User: A tryptophan set among charged side chains marks the binding site on this target, an Activator of Hsp90 ATPase homologue 1/2-like C-terminal domain-containing protein from Streptomyces.

Target sequence: MAEQIPPGTSTSHGDTHTVRFVVPLAHPEERVWLALTTPGGLRGWLAEAEVLQARLGGAVTLRWLNTKPATVVSGTVTAWDVERIVEYTVEVHGRMRFHIEPGGPPGSTVLRFTNEFRGTDDLRLDCLAGWHDHFTYLADFLDGRAADWAAWSRERWQDLRDRYEARDFGAT

Starting minibinder, 79 residues: MSVVKELKDERFDIRQEQMHGLKTPEEREELKSVAEDYYDKVEDALDDEELGLTSKEKRALRRLLKRAQELIDAIEAEM

Here is the predicted structure of the unmutated complex.
């Protein structure tokens, strides 16, 4: 069963937004690294990697399969420290930085995530919900349940978005 | 909340078209027109006393109206 993902946070400076998540995962660092840095891994929880040159400065092209029409973005690998840090910087979604740390229990990992991008406040909320939804799929993928993108449903994403928006207005 | 859900679904669809990477000026102008029509639809629903909206539903529509304007602005910024 997927664990509940701790809610993300965000900060803003002008139209620049930074979204952050801290995701505890009951899987070792090397398994998490492969999920973040291989086409087979990425497809299971995030996006199809049409191009992935797995090195600092390599090209990356990601295709999200949960949208119609599919969103396709390109960019480069802007950080690469095996089993510790990977960062992809791409069009639209901006800078996506993943830090892998050992978890408390043996064989566990804490994934610290930062996404920096420019956009409206509405986009910030979409991205908070989007990353929360994807990290839920990451937990499932690591448990052996790769996402079926053809069956993706907007309902969970919309519930998450509503909750993040309500948090901003102090609605209870 | 059938009307609020329908309008939230429509917002999502418009946002997905925007993020599809529309490139031509004609495609951007058409998406902008769709977003402007959406704004008017939300405004009409908010003003329609015959819908019998609750206070919570009206608040949700006011939030959608704000987001519709932000969406129009975002499309314009890409043009």
């Amino acid at each position: 069963m997927a664990e509940q993902i701790p809610p993300g946070t965000s900060t803003s400076h002008g139209d620049t937004h930074t979204v952050r998540f801290v995701v505890p995962l009951a899987h070792p660092e090397e398994r998490v690294w492969l999920a973040l840095t291989t086409p087979g891994g990425l497809r299971g929880w995030l996006a199809e990697a049409e191009v992935l040159q797995a090195r600092l400065g390599g090209a990356v092209t990601l295709r999200w399969l949960n949208t119609k029409p599919a969103t396709v973005v390109s960019g480069t690998v802007t950080a690469w420290d095996v089993e510790r840090i990977v960062e992809y910087t791409v069009e639209v979604h901006g800078r996506m930085r993943f830090h892998i740390e050992p978890g408390g229990p043996p064989g566990s990992t804490v994934l610290r995530f930062t996404n920096e991008f420019r956009g409206t406040d509405d986009l910030r909320l979409d991205c908070l919900a989007g990353w929360h939804d994807h990290f839920t799929y990451l937990a499932d993928f690591l448990d052996g349940r790769a996402a079926d993108w053809a069956a993706w449903s907007r309902e969970r994403w919309q519930d998450l978005r509503d909750r993040y928006e309500a948090r901003d207005f102090g609605a209870t | 909340m059938s009307v609020v859900k329908e309008l939230k679904d429509e917002r999502f669809d418009i946002r997905q078209e925007q993020m599809h990477g529309l490139k031509t000026p004609e495609e951007r102008e058409e998406l902008k027109s769709v977003a402007e029509d959406y704004y008017d639809k939300v405004e009409d629903a908010l003003d329609d006393e015959e819908l019998g909206l609750t206070s919570k539903e009206k608040r949700a529509l006011r939030r959608l109206l704000k987001r519709a304007q932000e969406l129009i602005d975002a499309i314009e910024a890409e043009m």

How do the two fit together?

Model: Every structure and outcome here is computed, and none is measured. That tryptophan, Trp157, joins the target's Trp152 and Arg154 around Phe12 of the binder. The binder's first helix supplies most of the interface, meeting target helices and loops, while its third adds Arg63 and Arg67. Each variant is compared with the reference, the best design so far, which at first is the starting sequence.

User: What does K8R/R11F/E17L do?

Model: Predicted affinity decreases. In the reference, binder Lys8 forms a salt bridge with target Asp162, binder Arg11 pairs with target Asp122 and Asp126, and binder Glu17 only grazes target Pro69. The variant cannot be placed reliably. Removing the positive charge at position 11 is a plausible cause, but the replacements' effects cannot be separated.

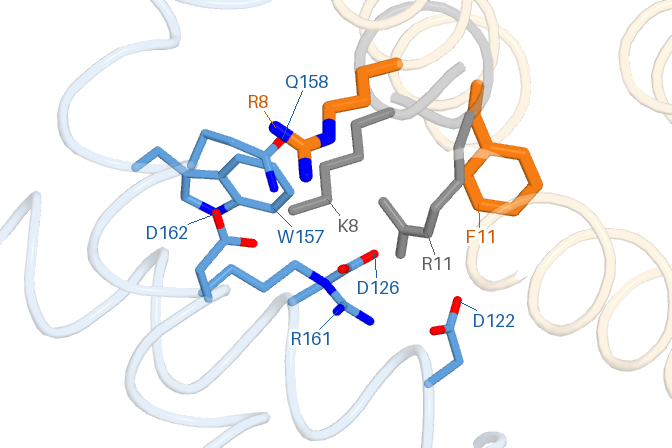
Binder replacements R11F and K8R near target Asp122, Asp126 and Asp162, with old side chains gray, new ones orange and target residues blue. In every panel, a dashed line is a polar contact in that particular model; the discussion ignores those that don't recur across predictions.

User: What about Q16L?

Model: Predicted affinity decreases sharply. Gln16, on the binder's first helix, rests against Thr67 in a target loop, and with leucine there is no dependable model of the complex. A polar amide may suit this spot better, though that contact hardly explains so large a loss.

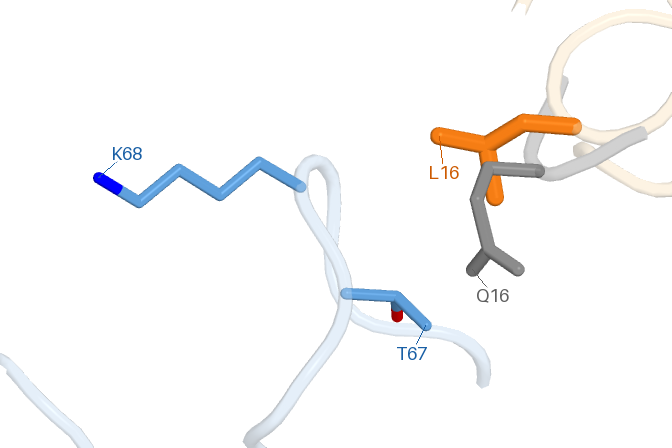
Q16L on the binder, beside target Thr67 and Lys68.

User: How does D9Q fare?

Model: Predicted affinity is essentially unchanged, so the reference stays. Binder Asp9 forms a salt bridge with target Arg154, whereas glutamine lies against the same arginine and hydrogen-bonds to it. Binder Asp13 also loses its bridge to Arg154, while binder Arg15 gains contact with target Leu123. A negative charge at position 9 appears dispensable.

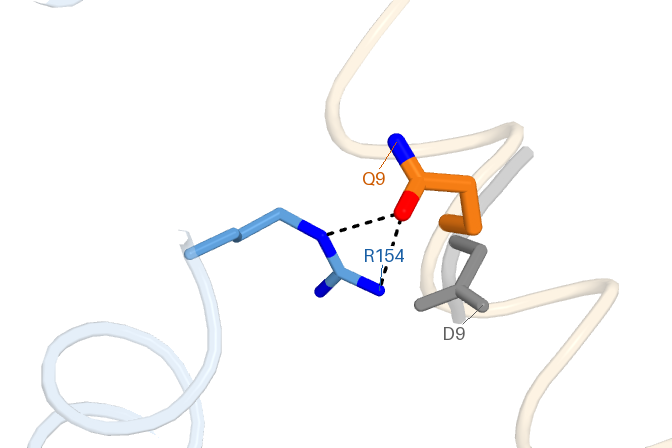
D9Q on the binder, next to target Arg154.

User: And D9N/R63S/E70K?

Model: There is a large decrease in predicted affinity. Asparagine removes the charge facing target Arg154. On the binder's third helix, serine replaces the long Arg63 that lies against target Phe169, and lysine reverses the charge of Glu70, at the fringe of target Thr120, Asp121 and Asp122. No clear binding arrangement emerges, and no single replacement can be blamed.

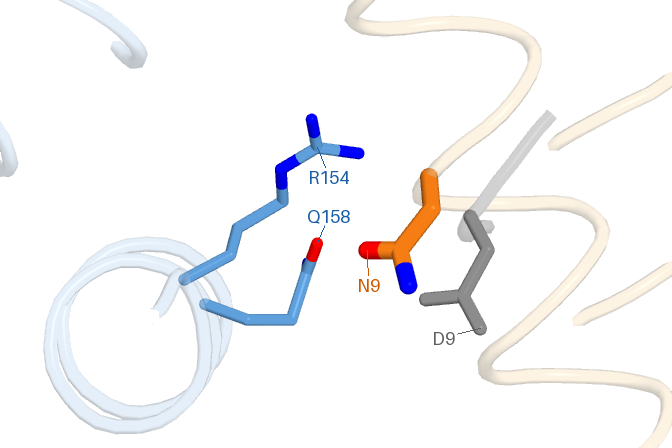
The binder's D9N replacement, with target Arg154 and Gln158.

User: What happens with K8E/D9Q/H20R?

Model: Predicted affinity decreases steeply. Binder Lys8 normally pairs with target Asp162, and binder His20 leans on target Pro69, but the variant's contacts are uncertain. Since D9Q alone is tolerated, suspicion falls on the other replacements, particularly the glutamate, which Asp162 could repel.

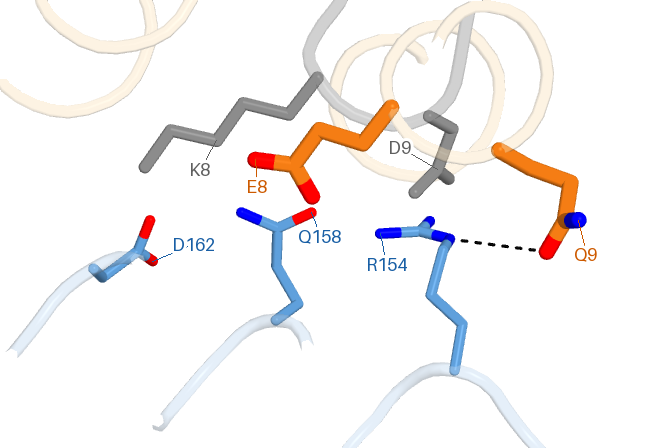
K8E and D9Q on the binder, facing target Arg154, Gln158 and Asp162.

User: What is the effect of F12A?

Model: It decreases predicted affinity. The binder's Phe12 ring fits against target Trp152, Arg154 and Trp157. Alanine's methyl group probably cannot cover that broad surface, and the variant has no convincing placement.

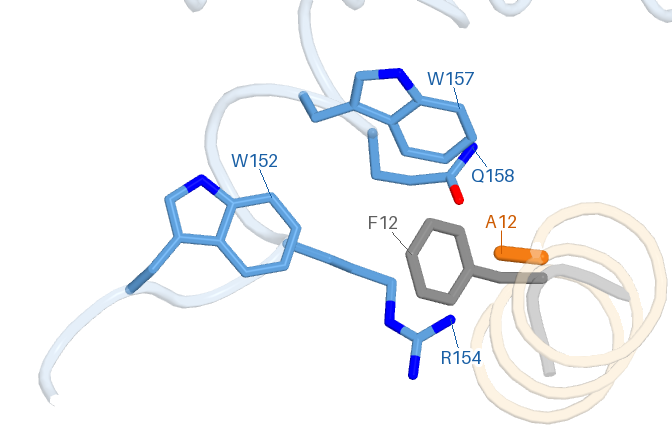
F12A on the binder, among target Trp152, Arg154 and Trp157.

User: How about R11P/R15M/R63E?

Model: Predicted affinity decreases greatly. Binder Arg11 and Arg15 both form salt bridges with target Asp122 and Asp126, which neither proline nor methionine can do. Proline also tends to disrupt a helix, and glutamate changes the side chain facing target Phe169. Any of these could contribute, and the modelled complex is too uncertain to say which.

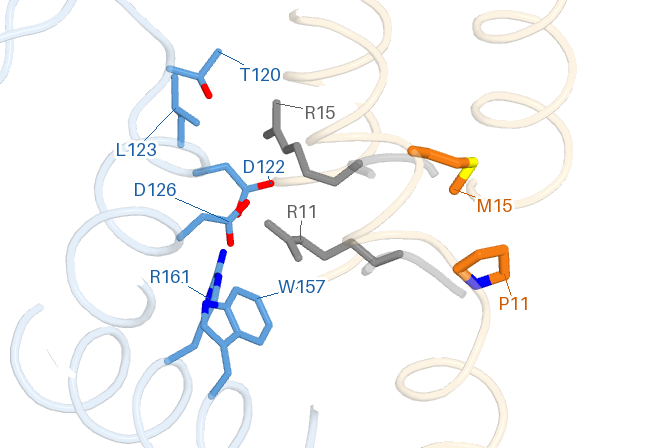
R11P and R15M near target Asp122, Leu123 and Asp126, with the variant superimposed on the reference's pose.

User: What does D9F do?

Model: Predicted affinity increases substantially, and this variant becomes the reference. The binder gives up Asp9's salt bridge, but Phe9 spreads across Arg154, Glu155 and Gln158 of the target helix. These polar residues have hydrocarbon stems, and covering them with a ring probably yields more than an exposed charge pair does. Glutamine's lack of effect suggests that removing the charge is not enough. Binder Arg11 also settles against target Asp122.

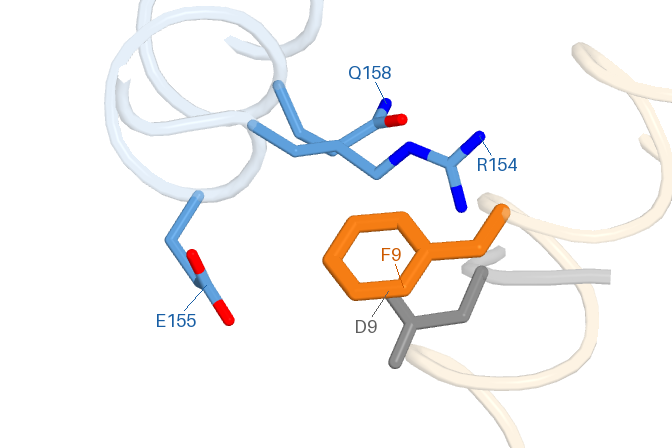
D9F on the binder, alongside target Arg154, Glu155 and Gln158.

User: And H20R alone?

Model: Predicted affinity holds about level, and the replacement is not kept. In the current reference, binder His20 touches target Thr71 and Val92, whereas arginine merely brushes target Pro69. Those histidine contacts seem to contribute little.

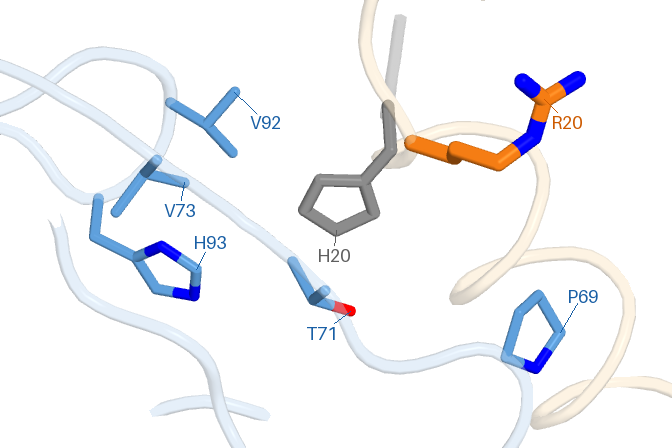
H20R on the binder, near target Pro69, Thr71 and Val92.

User: How does R11Q/E17Y/R67I compare?

Model: It brings a large decrease in predicted affinity. Binder Arg67 reaches from the third helix to target Asp121, Asp122 and Glu165, while binder Arg11 bridges to Asp122 and Asp126. Position 17 is peripheral. The new contacts cannot be trusted, but leaving this acidic patch without either arginine is a likely explanation.

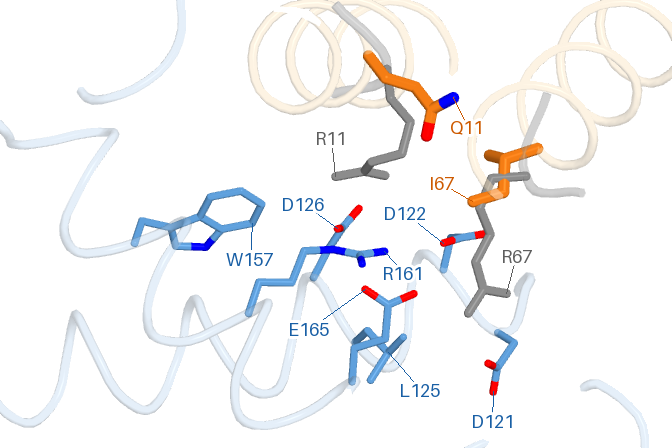
R67I and R11Q on the binder, opposite target Asp121, Asp122, Asp126 and Glu165.

User: What about F12H?

Model: Predicted affinity decreases. Histidine keeps phenylalanine's contact with target Trp157, but the surroundings shift. Binder Arg11 loses its bridge to target Asp126, and binder Met19 leaves target Val92, although gains include a bridge from binder Lys5 to target Asp159. Taken with alanine, this suggests that position 12 prefers a large, nonpolar ring.

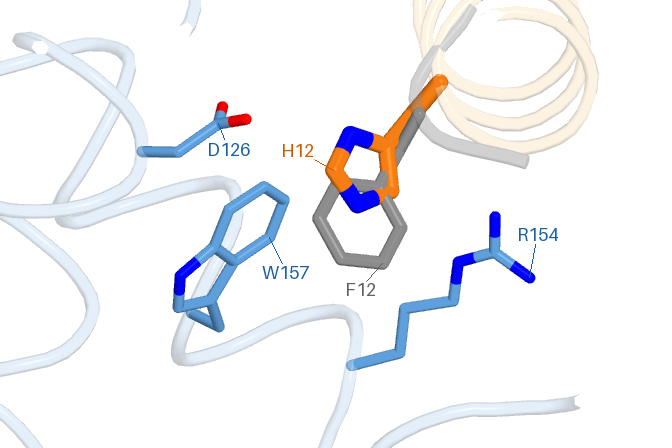
F12H on the binder, with target Asp126, Arg154 and Trp157.

User: What comes of K8L?

Model: A steep decrease in predicted affinity follows. Binder Lys8 runs along target Gln158 and ends in a salt bridge to Asp162. Leucine might mimic the hydrocarbon stem but lacks the charged tip, which may be why the variant finds no well-defined position on the target.

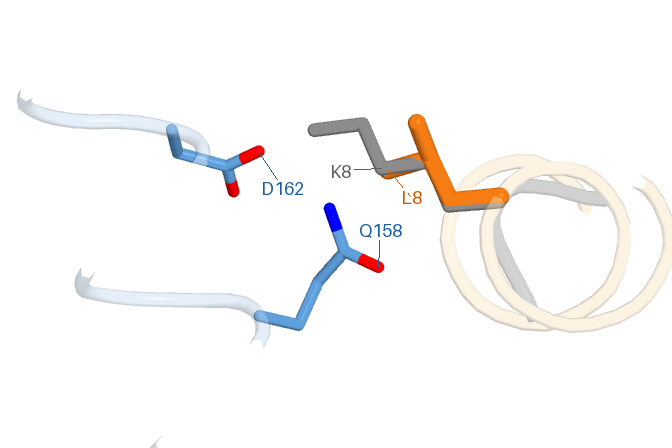
K8L near target Gln158 and Asp162, with the variant superimposed on the reference's pose.

User: And D13E?

Model: Predicted affinity decreases sharply. Binder Asp13 pairs with target Arg154, and although glutamate keeps the charge, no reliable complex results. The extra length may fit poorly, but the contacts do not explain the loss, since the same bridge disappears harmlessly in D9Q.

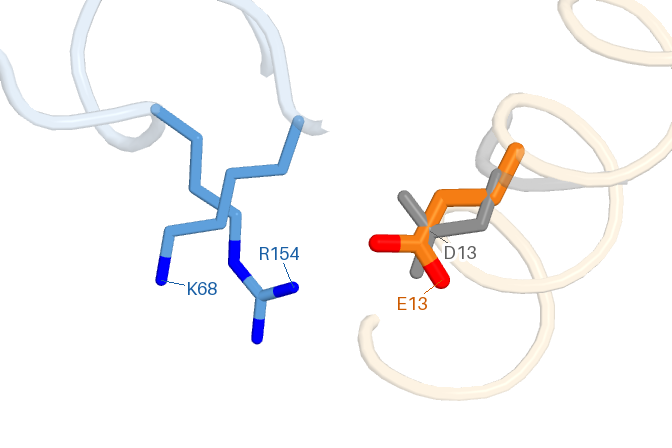
D13E on the binder, near target Lys68 and Arg154.

User: What happens with E6K/Q18Y/H20R?

Model: Predicted affinity increases, and all three replacements pass into the reference. Binder position 20 trades histidine's contacts with target Thr71 and Val92 for an arginine that lies against Pro69 and hydrogen-bonds to its backbone. Binder positions 6 and 18 make no consistent target contact before or after, and Arg11 loses its close packing with target Asp122. The new loop contact may help, but H20R alone is neutral, so the gain can only be assigned to the combination.

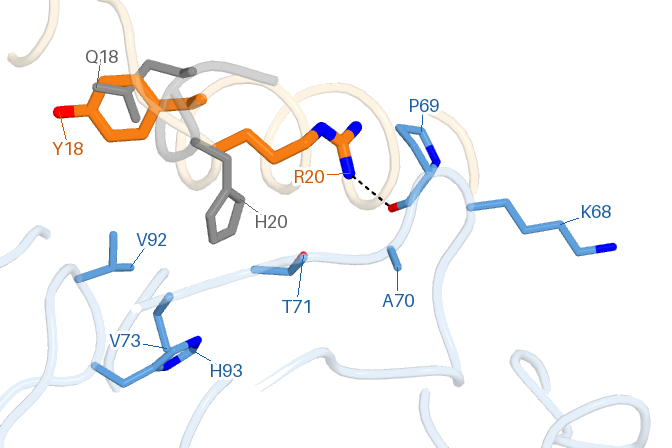
H20R and Q18Y on the binder, with target Pro69, Thr71, Val92 and His93.

User: How does R11F fare by itself?

Model: It greatly decreases predicted affinity. Binder Arg11 bridges to target Asp122 and Asp126, while phenylalanine scarcely reaches Asp122. Among other shifts, binder Arg67 loses its bridge to target Asp121, and binder Arg15 gains one to Asp126. Pairing with the acids from position 11 apparently outweighs any repulsion from the target's nearby Arg161.

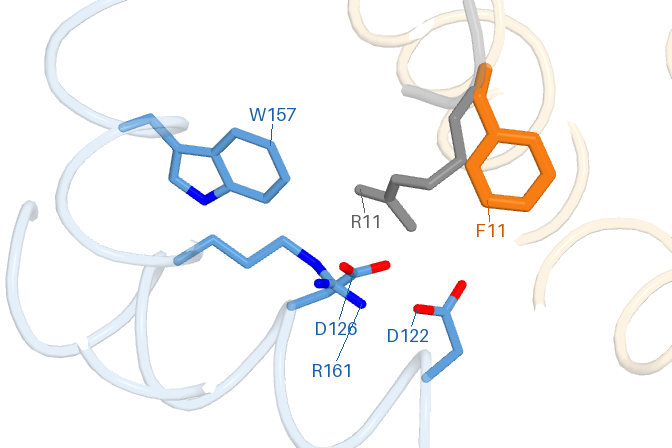
R11F on the binder, facing target Asp122, Asp126, Trp157 and Arg161.

User: And K8E by itself?

Model: The decrease in predicted affinity is large. Binder Lys8 lies against target Gln158 and Asp162 and complements the latter's charge, whereas glutamate would set acid against acid. The variant's placement is unresolved, but together with K8L it points to a need for positive charge here.

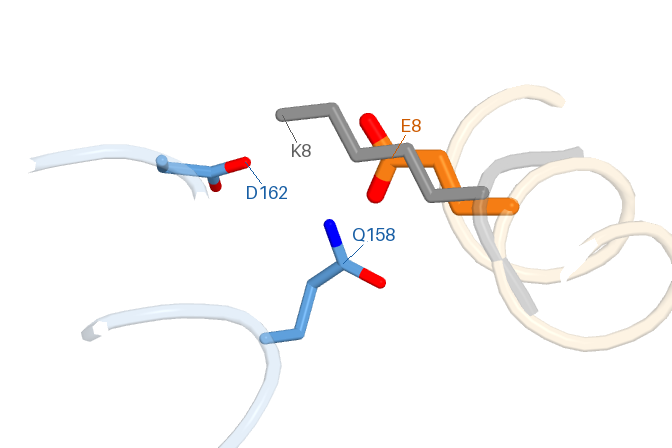
K8E on the binder, beside target Gln158 and Asp162.

User: What does R15N do?

Model: Predicted affinity increases, making this the new reference. Binder Arg15 has a hydrogen bond to target Thr120 and a salt bridge to Asp122. Asparagine instead hydrogen-bonds to Asp122 and nestles against Leu123. Binder Tyr18 now reaches target Leu123 too, binder Met19 adds target His93, and binder Arg11 shifts its packing from target Arg161 to Asp122. The shorter side chain may let its neighbors fit more closely.

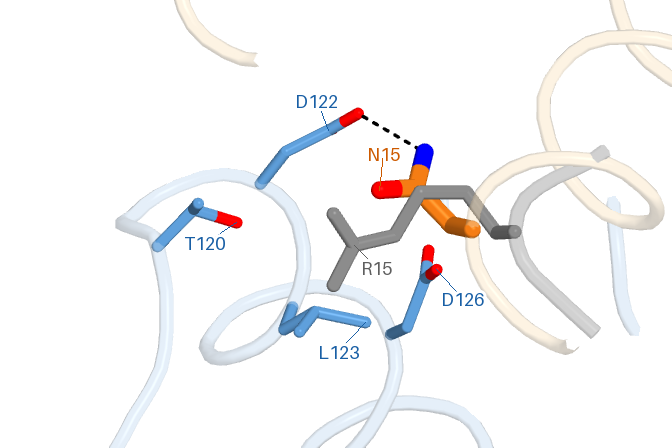
R15N on the binder, with target Thr120, Asp122, Leu123 and Asp126.

User: Which design is best overall?

Model: The one carrying E6K/D9F/R15N/Q18Y/H20R, which has a confidently modelled interface and a predicted affinity far above the starting design's.

Its sequence: MSVVKKLKFERFDINQEYMRGLKTPEEREELKSVAEDYYDKVEDALDDEELGLTSKEKRALRRLLKRAQELIDAIEAEM

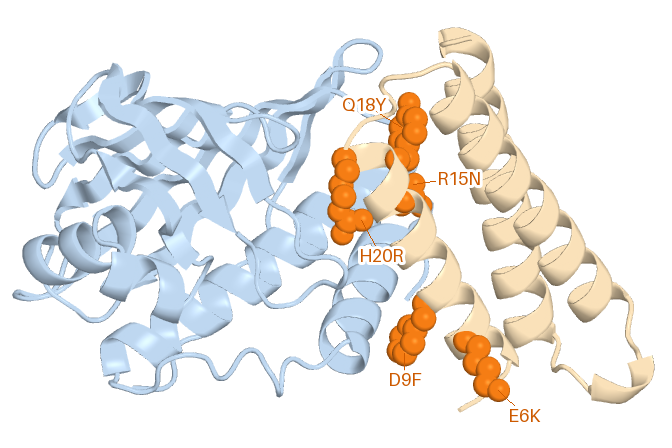
The whole final complex, with the target pale blue, the binder pale orange and side chains that differ from the start as orange spheres.

User: So what does this target want from a binder?

Model: The predictions favor a helix with nonpolar rings at binder positions 9 and 12, the first covering target Arg154, Glu155 and Gln158, the second meeting target Trp157. Beside them they favor positive charges, with binder Lys8 facing target Asp162 and binder Arg11 facing target Asp122 and Asp126. Binder Arg67 probably helps at the acidic patch, though it is never changed alone.

At binder position 15, a compact, polar asparagine is preferred to arginine. Toward the loops, the best model places binder Tyr18 and Met19 on target Leu123, with Met19 also on Val92 and His93, and binder Arg20 against target Pro69 and Thr71, though no individual benefit is established for these three.

The predictions disfavor losing the binder's positive charge at position 8 or 11, making position 12 smaller or more polar, lengthening Asp13 to glutamate, and exchanging Gln16 for leucine.